Editing a minibinder against a Shewanella acetyltransferase

The target is a GCN5-related N-acetyltransferase from Shewanella.

Target sequence: MLELYTDRLRLRSVISSDWDNFLYTHSSEQLNEFVRKPQAESVIRQKFERVLANRDFSEGEWLLTIIEDVHTQDFIGFIGLQNSDAEMGQMQVGYMIHPKAHGQGFASESLQAIIDWACLSFKPHKFIAYCIEQNIASTKVLEKCGFVREGLLRENCKIGEQWFDDCLYGLLAAQRC

Starting binder sequence: MDAAEIYRLARKKLRRQFPGATNSSFQADPENGDRILALYQLGGRLREIPYTLREIAEVKREE

All structures and binding outcomes here are computational predictions, and none has been measured.

What happens with L46→I, on the binder's third strand?

Prediction: The variant is predicted to bind worse. Leucine touches target D116 and C177 and forms a backbone hydrogen bond with target R176. Isoleucine reaches target C119 and L120, but that bond disappears, as does one from binder Q41 to the R176 backbone. These losses may outweigh the new contacts.

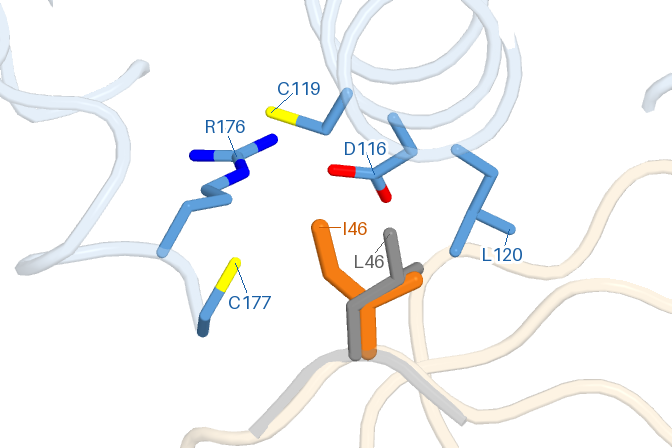
L46→I, with the old side chain gray, the new one orange, and target D116, C119, L120, R176 and C177 blue. Each close-up shows one of several predicted models, with close polar atoms joined by dashes; the text follows the consensus of the predictions, so the two can differ.

How does an aromatic ring fare there, with L46→Y?

Prediction: This too is expected to bind worse than the start. Tyrosine touches only target R176, without the backbone bond, and binder Q41 loses its hydrogen bond to target D116. The ring seems a poor fit beside that aspartate.

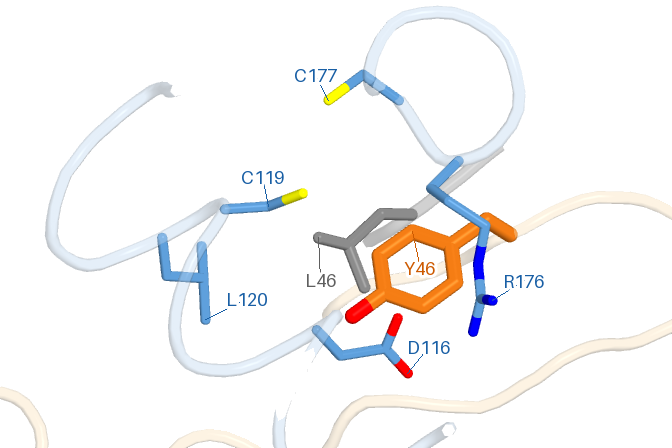
L46→Y beside target D116, C119, L120, R176 and C177.

What about Q27→M, on the first strand?

Prediction: Better binding is predicted, and this variant becomes the current lead. Glutamine only grazes target E3, L4 and W117, whereas methionine settles against W117. A flexible, nonpolar chain probably suits the tryptophan ring better than a polar amide does.

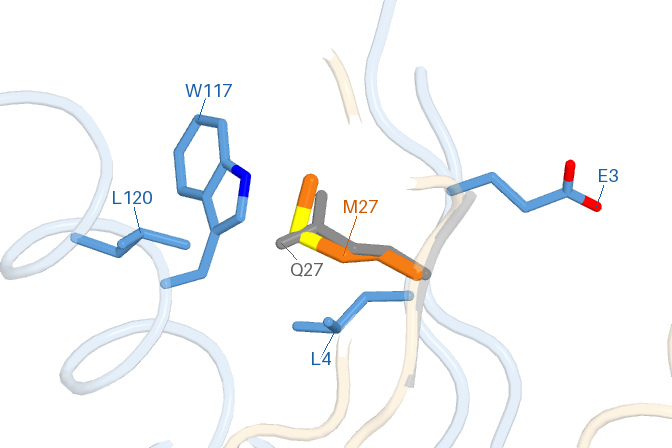
Q27→M with target E3, L4, W117 and L120.

With M27 in place, what follows from L39→F + L46→K?

Prediction: The pair is predicted to bind better, and both edits join the current lead. On the second strand, position 39 trades target W117 for D116 while keeping L120. Lysine gives up the backbone bond to target R176, but forms a salt bridge with D116 and a hydrogen bond to the C177 backbone. This comparison cannot divide the credit between the edits.

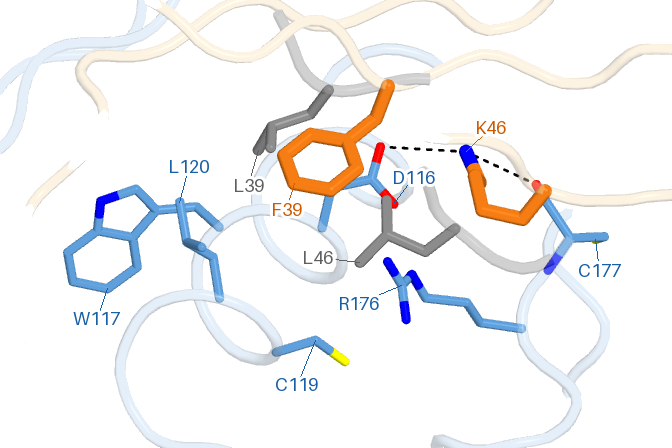
L39→F + L46→K among target D116, W117, C119, L120, R176 and C177.

What does removing a hydroxyl from the first helix do, with Y7→F?

Prediction: Modelled binding is about the same, so the current lead keeps tyrosine. Either ring rests against target Y5, suggesting that the hydroxyl adds little in this pose.

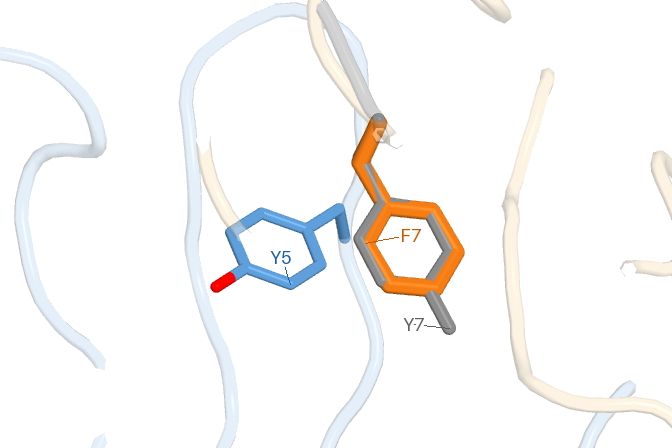
Y7→F next to target Y5.

How does F39→I compare?

Prediction: It is predicted to bind worse. Isoleucine still touches target D116 and L120, but binder S25 and M27 lose contacts with D116, and binder P30 with L120. The broad phenyl ring may help seat the surrounding residues.

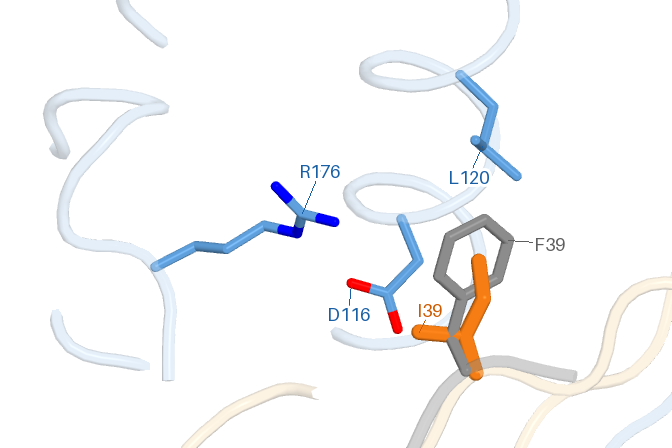
F39→I with target D116, L120 and R176.

Suppose K46→L restores the original leucine while F39 stays?

Prediction: Worse binding is predicted. Leucine touches target D116, L120 and C177, but the salt bridge and the hydrogen bond to C177 vanish, and the binder shifts. This variant isolates a benefit from lysine, plausibly its positive charge beside the aspartate.

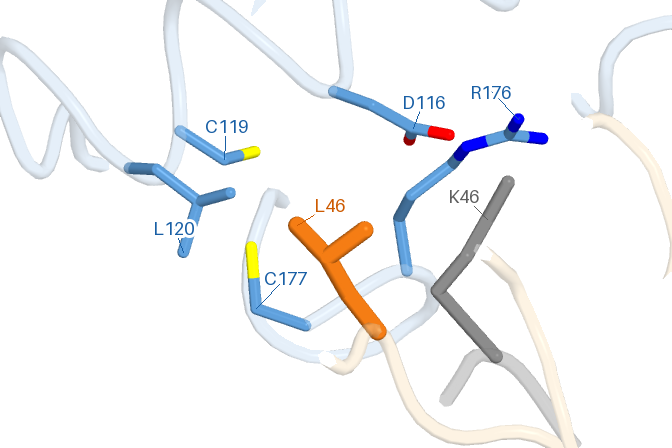
K46→L near target D116, C119, L120, R176 and C177.

What comes of N23→L, on the first strand?

Prediction: The variant is predicted to bind better and becomes the current lead. Asparagine touches target Q112, while leucine has no lasting partner on the target. The binder repositions, bringing its A3 against target Y5 and moving its Y7 from there to target T6 and D7. The gain may come from this rearrangement, since leucine's own contacts do not explain it.

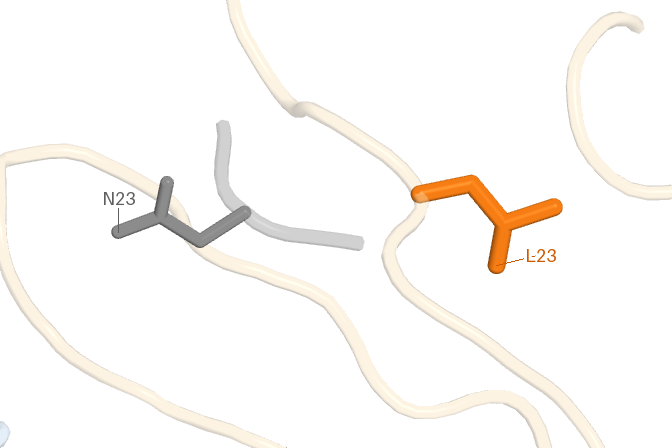
N23→L, with the old binder overlaid on the new pose and no target residue near enough to draw.

With L23 carried forward, what does R11→M do in the first helix?

Prediction: Binding is expected to be far worse. Arginine only brushes target D7, and methionine merely skims T6 and D7. The pose shifts, returning binder Y7 to target Y5. A positive charge near the acidic loop may help orient the helix, though the direct contacts hardly explain so large a drop.

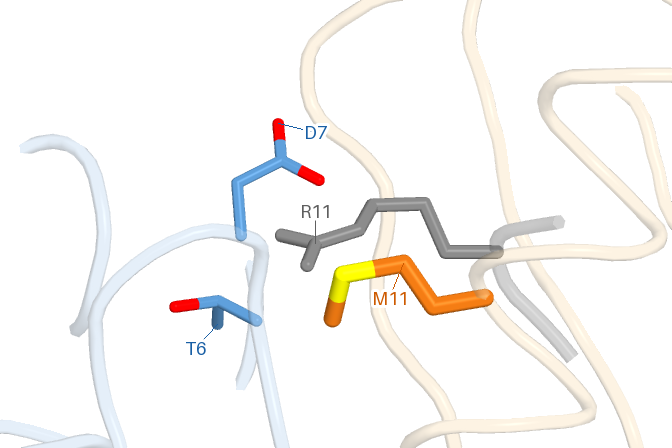
R11→M near target T6 and D7, with the old binder overlaid on the new pose.

What if E48→K reverses a charge on the third strand?

Prediction: This variant is predicted to bind worse. Lysine lies against target L120, which glutamate scarcely reaches, but binder M27 loses target W117 and binder F39 loses target D116. The added contact apparently comes at the cost of more useful ones.

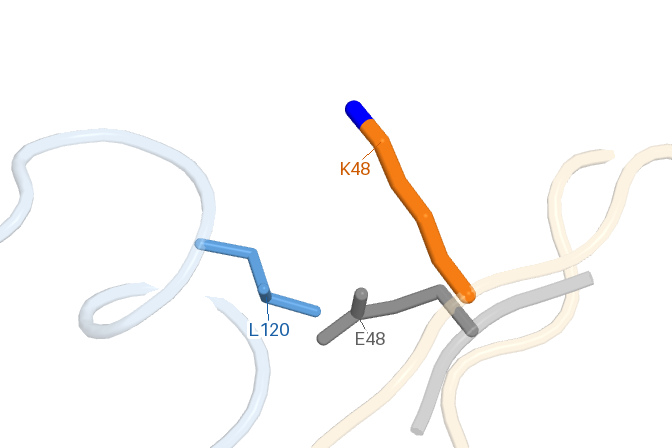
E48→K beside target L120.

How does the interface respond to Y7→D?

Prediction: Far worse binding is predicted. Tyrosine lies against target T6 and D7, whereas aspartate gives up that packing and puts a negative charge close to D7. Repulsion and the missing ring probably both contribute.

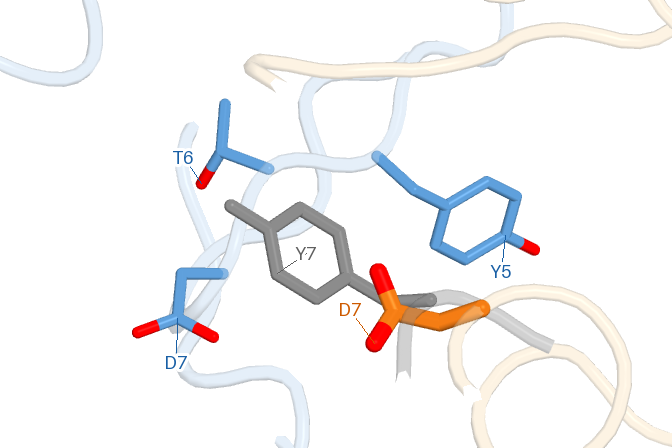
Y7→D with target Y5, T6 and D7.

What about a ring one helical turn along, with R11→F?

Prediction: It is predicted to bind far worse. Phenylalanine makes fuller contact with target D7 than arginine does, but offers no complementary charge. As with methionine, binder Y7 leaves target T6 and D7, and a salt bridge from binder R15 to D7 fails to compensate. Both results suggest that arginine matters beyond its light contact.

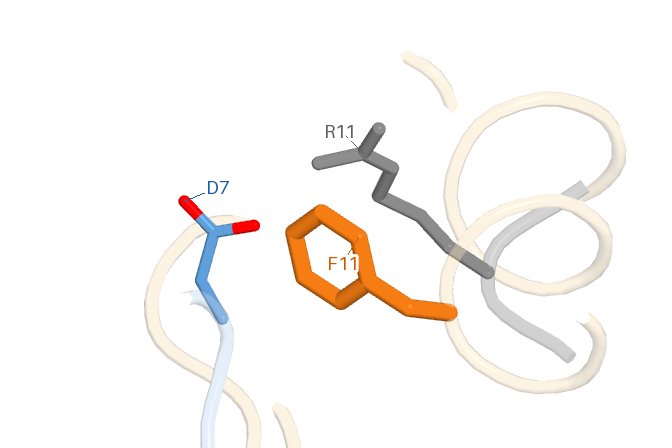
R11→F beside target D7.

What happens when A4→F adds bulk early in that helix?

Prediction: Modelled binding is worse. Alanine sits at the fringe of target V70 and H71, and phenylalanine comes to rest on H71. No other contact changes, so the contacts leave the decline unexplained.

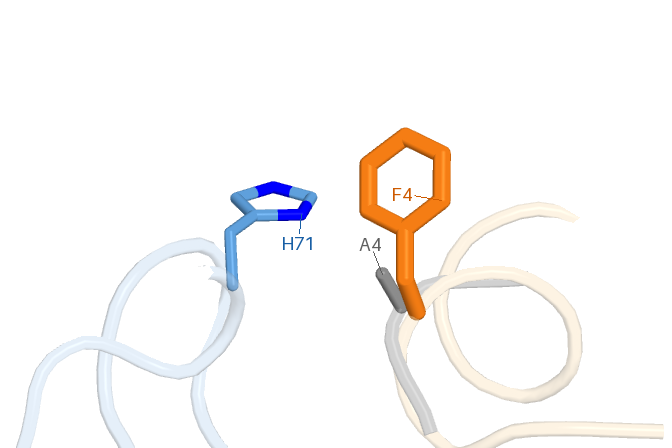
A4→F next to target H71.

How do A3→Y + S24→T fare together?

Prediction: The combination is expected to bind worse. Tyrosine touches target Y5, as alanine already does. Threonine, like serine, only skirts target Y5, T6, D7 and D116, adding a faint contact with Q112. The contacts show no clear cause, and neither edit can be blamed alone.

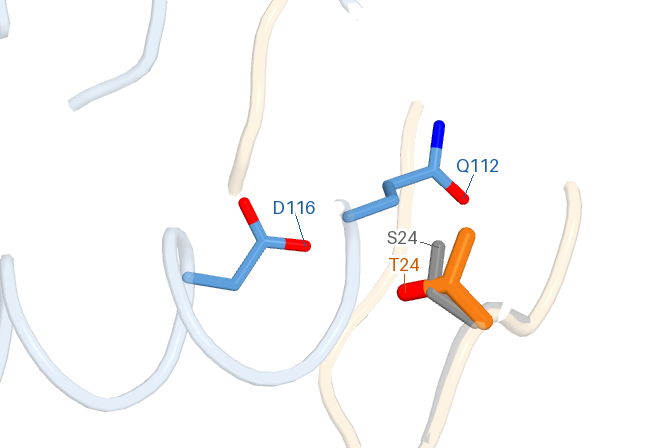
S24→T with target Q112 and D116.

And what of S24→A + F39→I?

Prediction: Worse binding is predicted here too. Position 24 remains marginal to the interface. In the current lead, F39 spans target L4, D116, W117 and L120, while isoleucine keeps only D116 and L120. That lost reach is a plausible cause, given how F39→I fares alone, but alanine may also contribute.

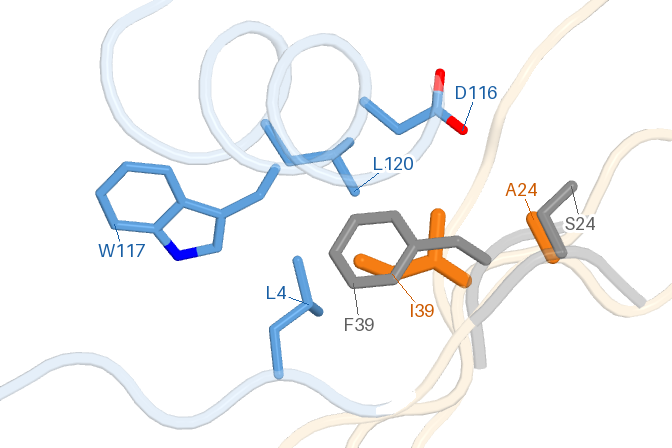
S24→A + F39→I with target L4, D116, W117 and L120.

What does adding a hydroxyl do, with F39→Y?

Prediction: The variant is predicted to bind worse. Tyrosine keeps target L4, W117 and L120 but loses D116. Binder S24 and Q41 gain hydrogen bonds to that aspartate, yet binder M27 parts from target W117 and binder K46 from target R176. The hydroxyl seems to disturb a patch that plain phenylalanine fits.

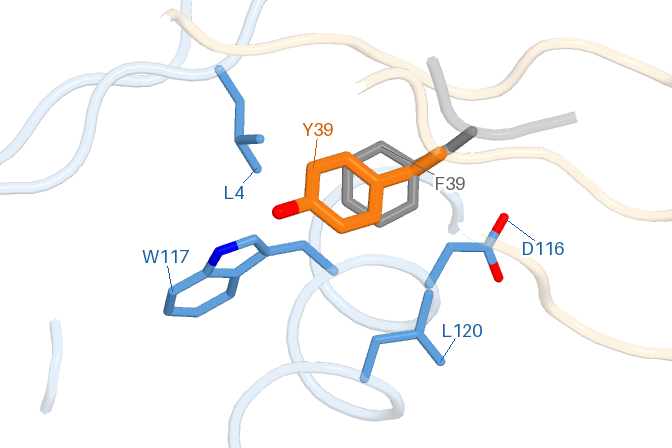
F39→Y among target L4, D116, W117 and L120.

The best design overall carries N23→L + Q27→M + L39→F + L46→K. It is predicted to bind far better than the start, with a confidently modelled interface.

Final binder sequence: MDAAEIYRLARKKLRRQFPGATLSSFMADPENGDRILAFYQLGGRKREIPYTLREIAEVKREE

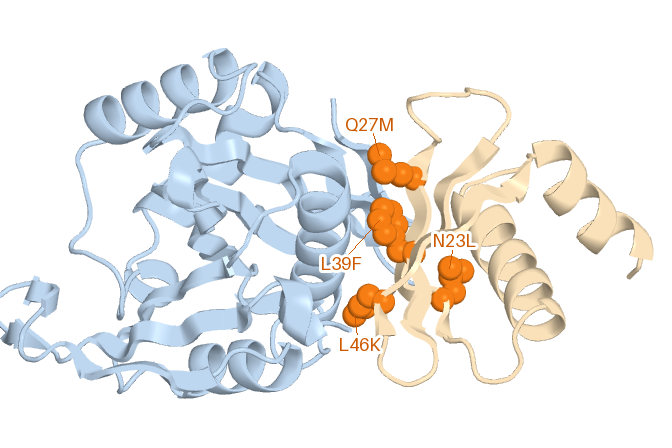
The final complex, with the target pale blue, the binder pale orange and the side chains that differ from the start as orange spheres.

What, then, does this target want from a binder? The predictions favor a strand that pairs with the target's own, through a backbone hydrogen bond from binder F26 to target Y5. Beside it, they favor nonpolar cover for target L4, W117 and L120, supplied by methionine at binder position 27 and phenylalanine at 39. Lysine is preferred at 46, where it meets target D116, and leucine at 23 appears to help indirectly. Near the target's T6 and D7 loop, the favored binder has an aromatic ring at 7 and arginine at 11.

The predictions argue against an acid at binder position 7, a nonpolar replacement at 11, isoleucine or tyrosine at 39, and the uncharged residues tried at 46. They also caution against judging an edit by its own new contact: binder F4, F11 and K48 each touch the target more than the residue they replace, yet each variant is predicted to bind worse.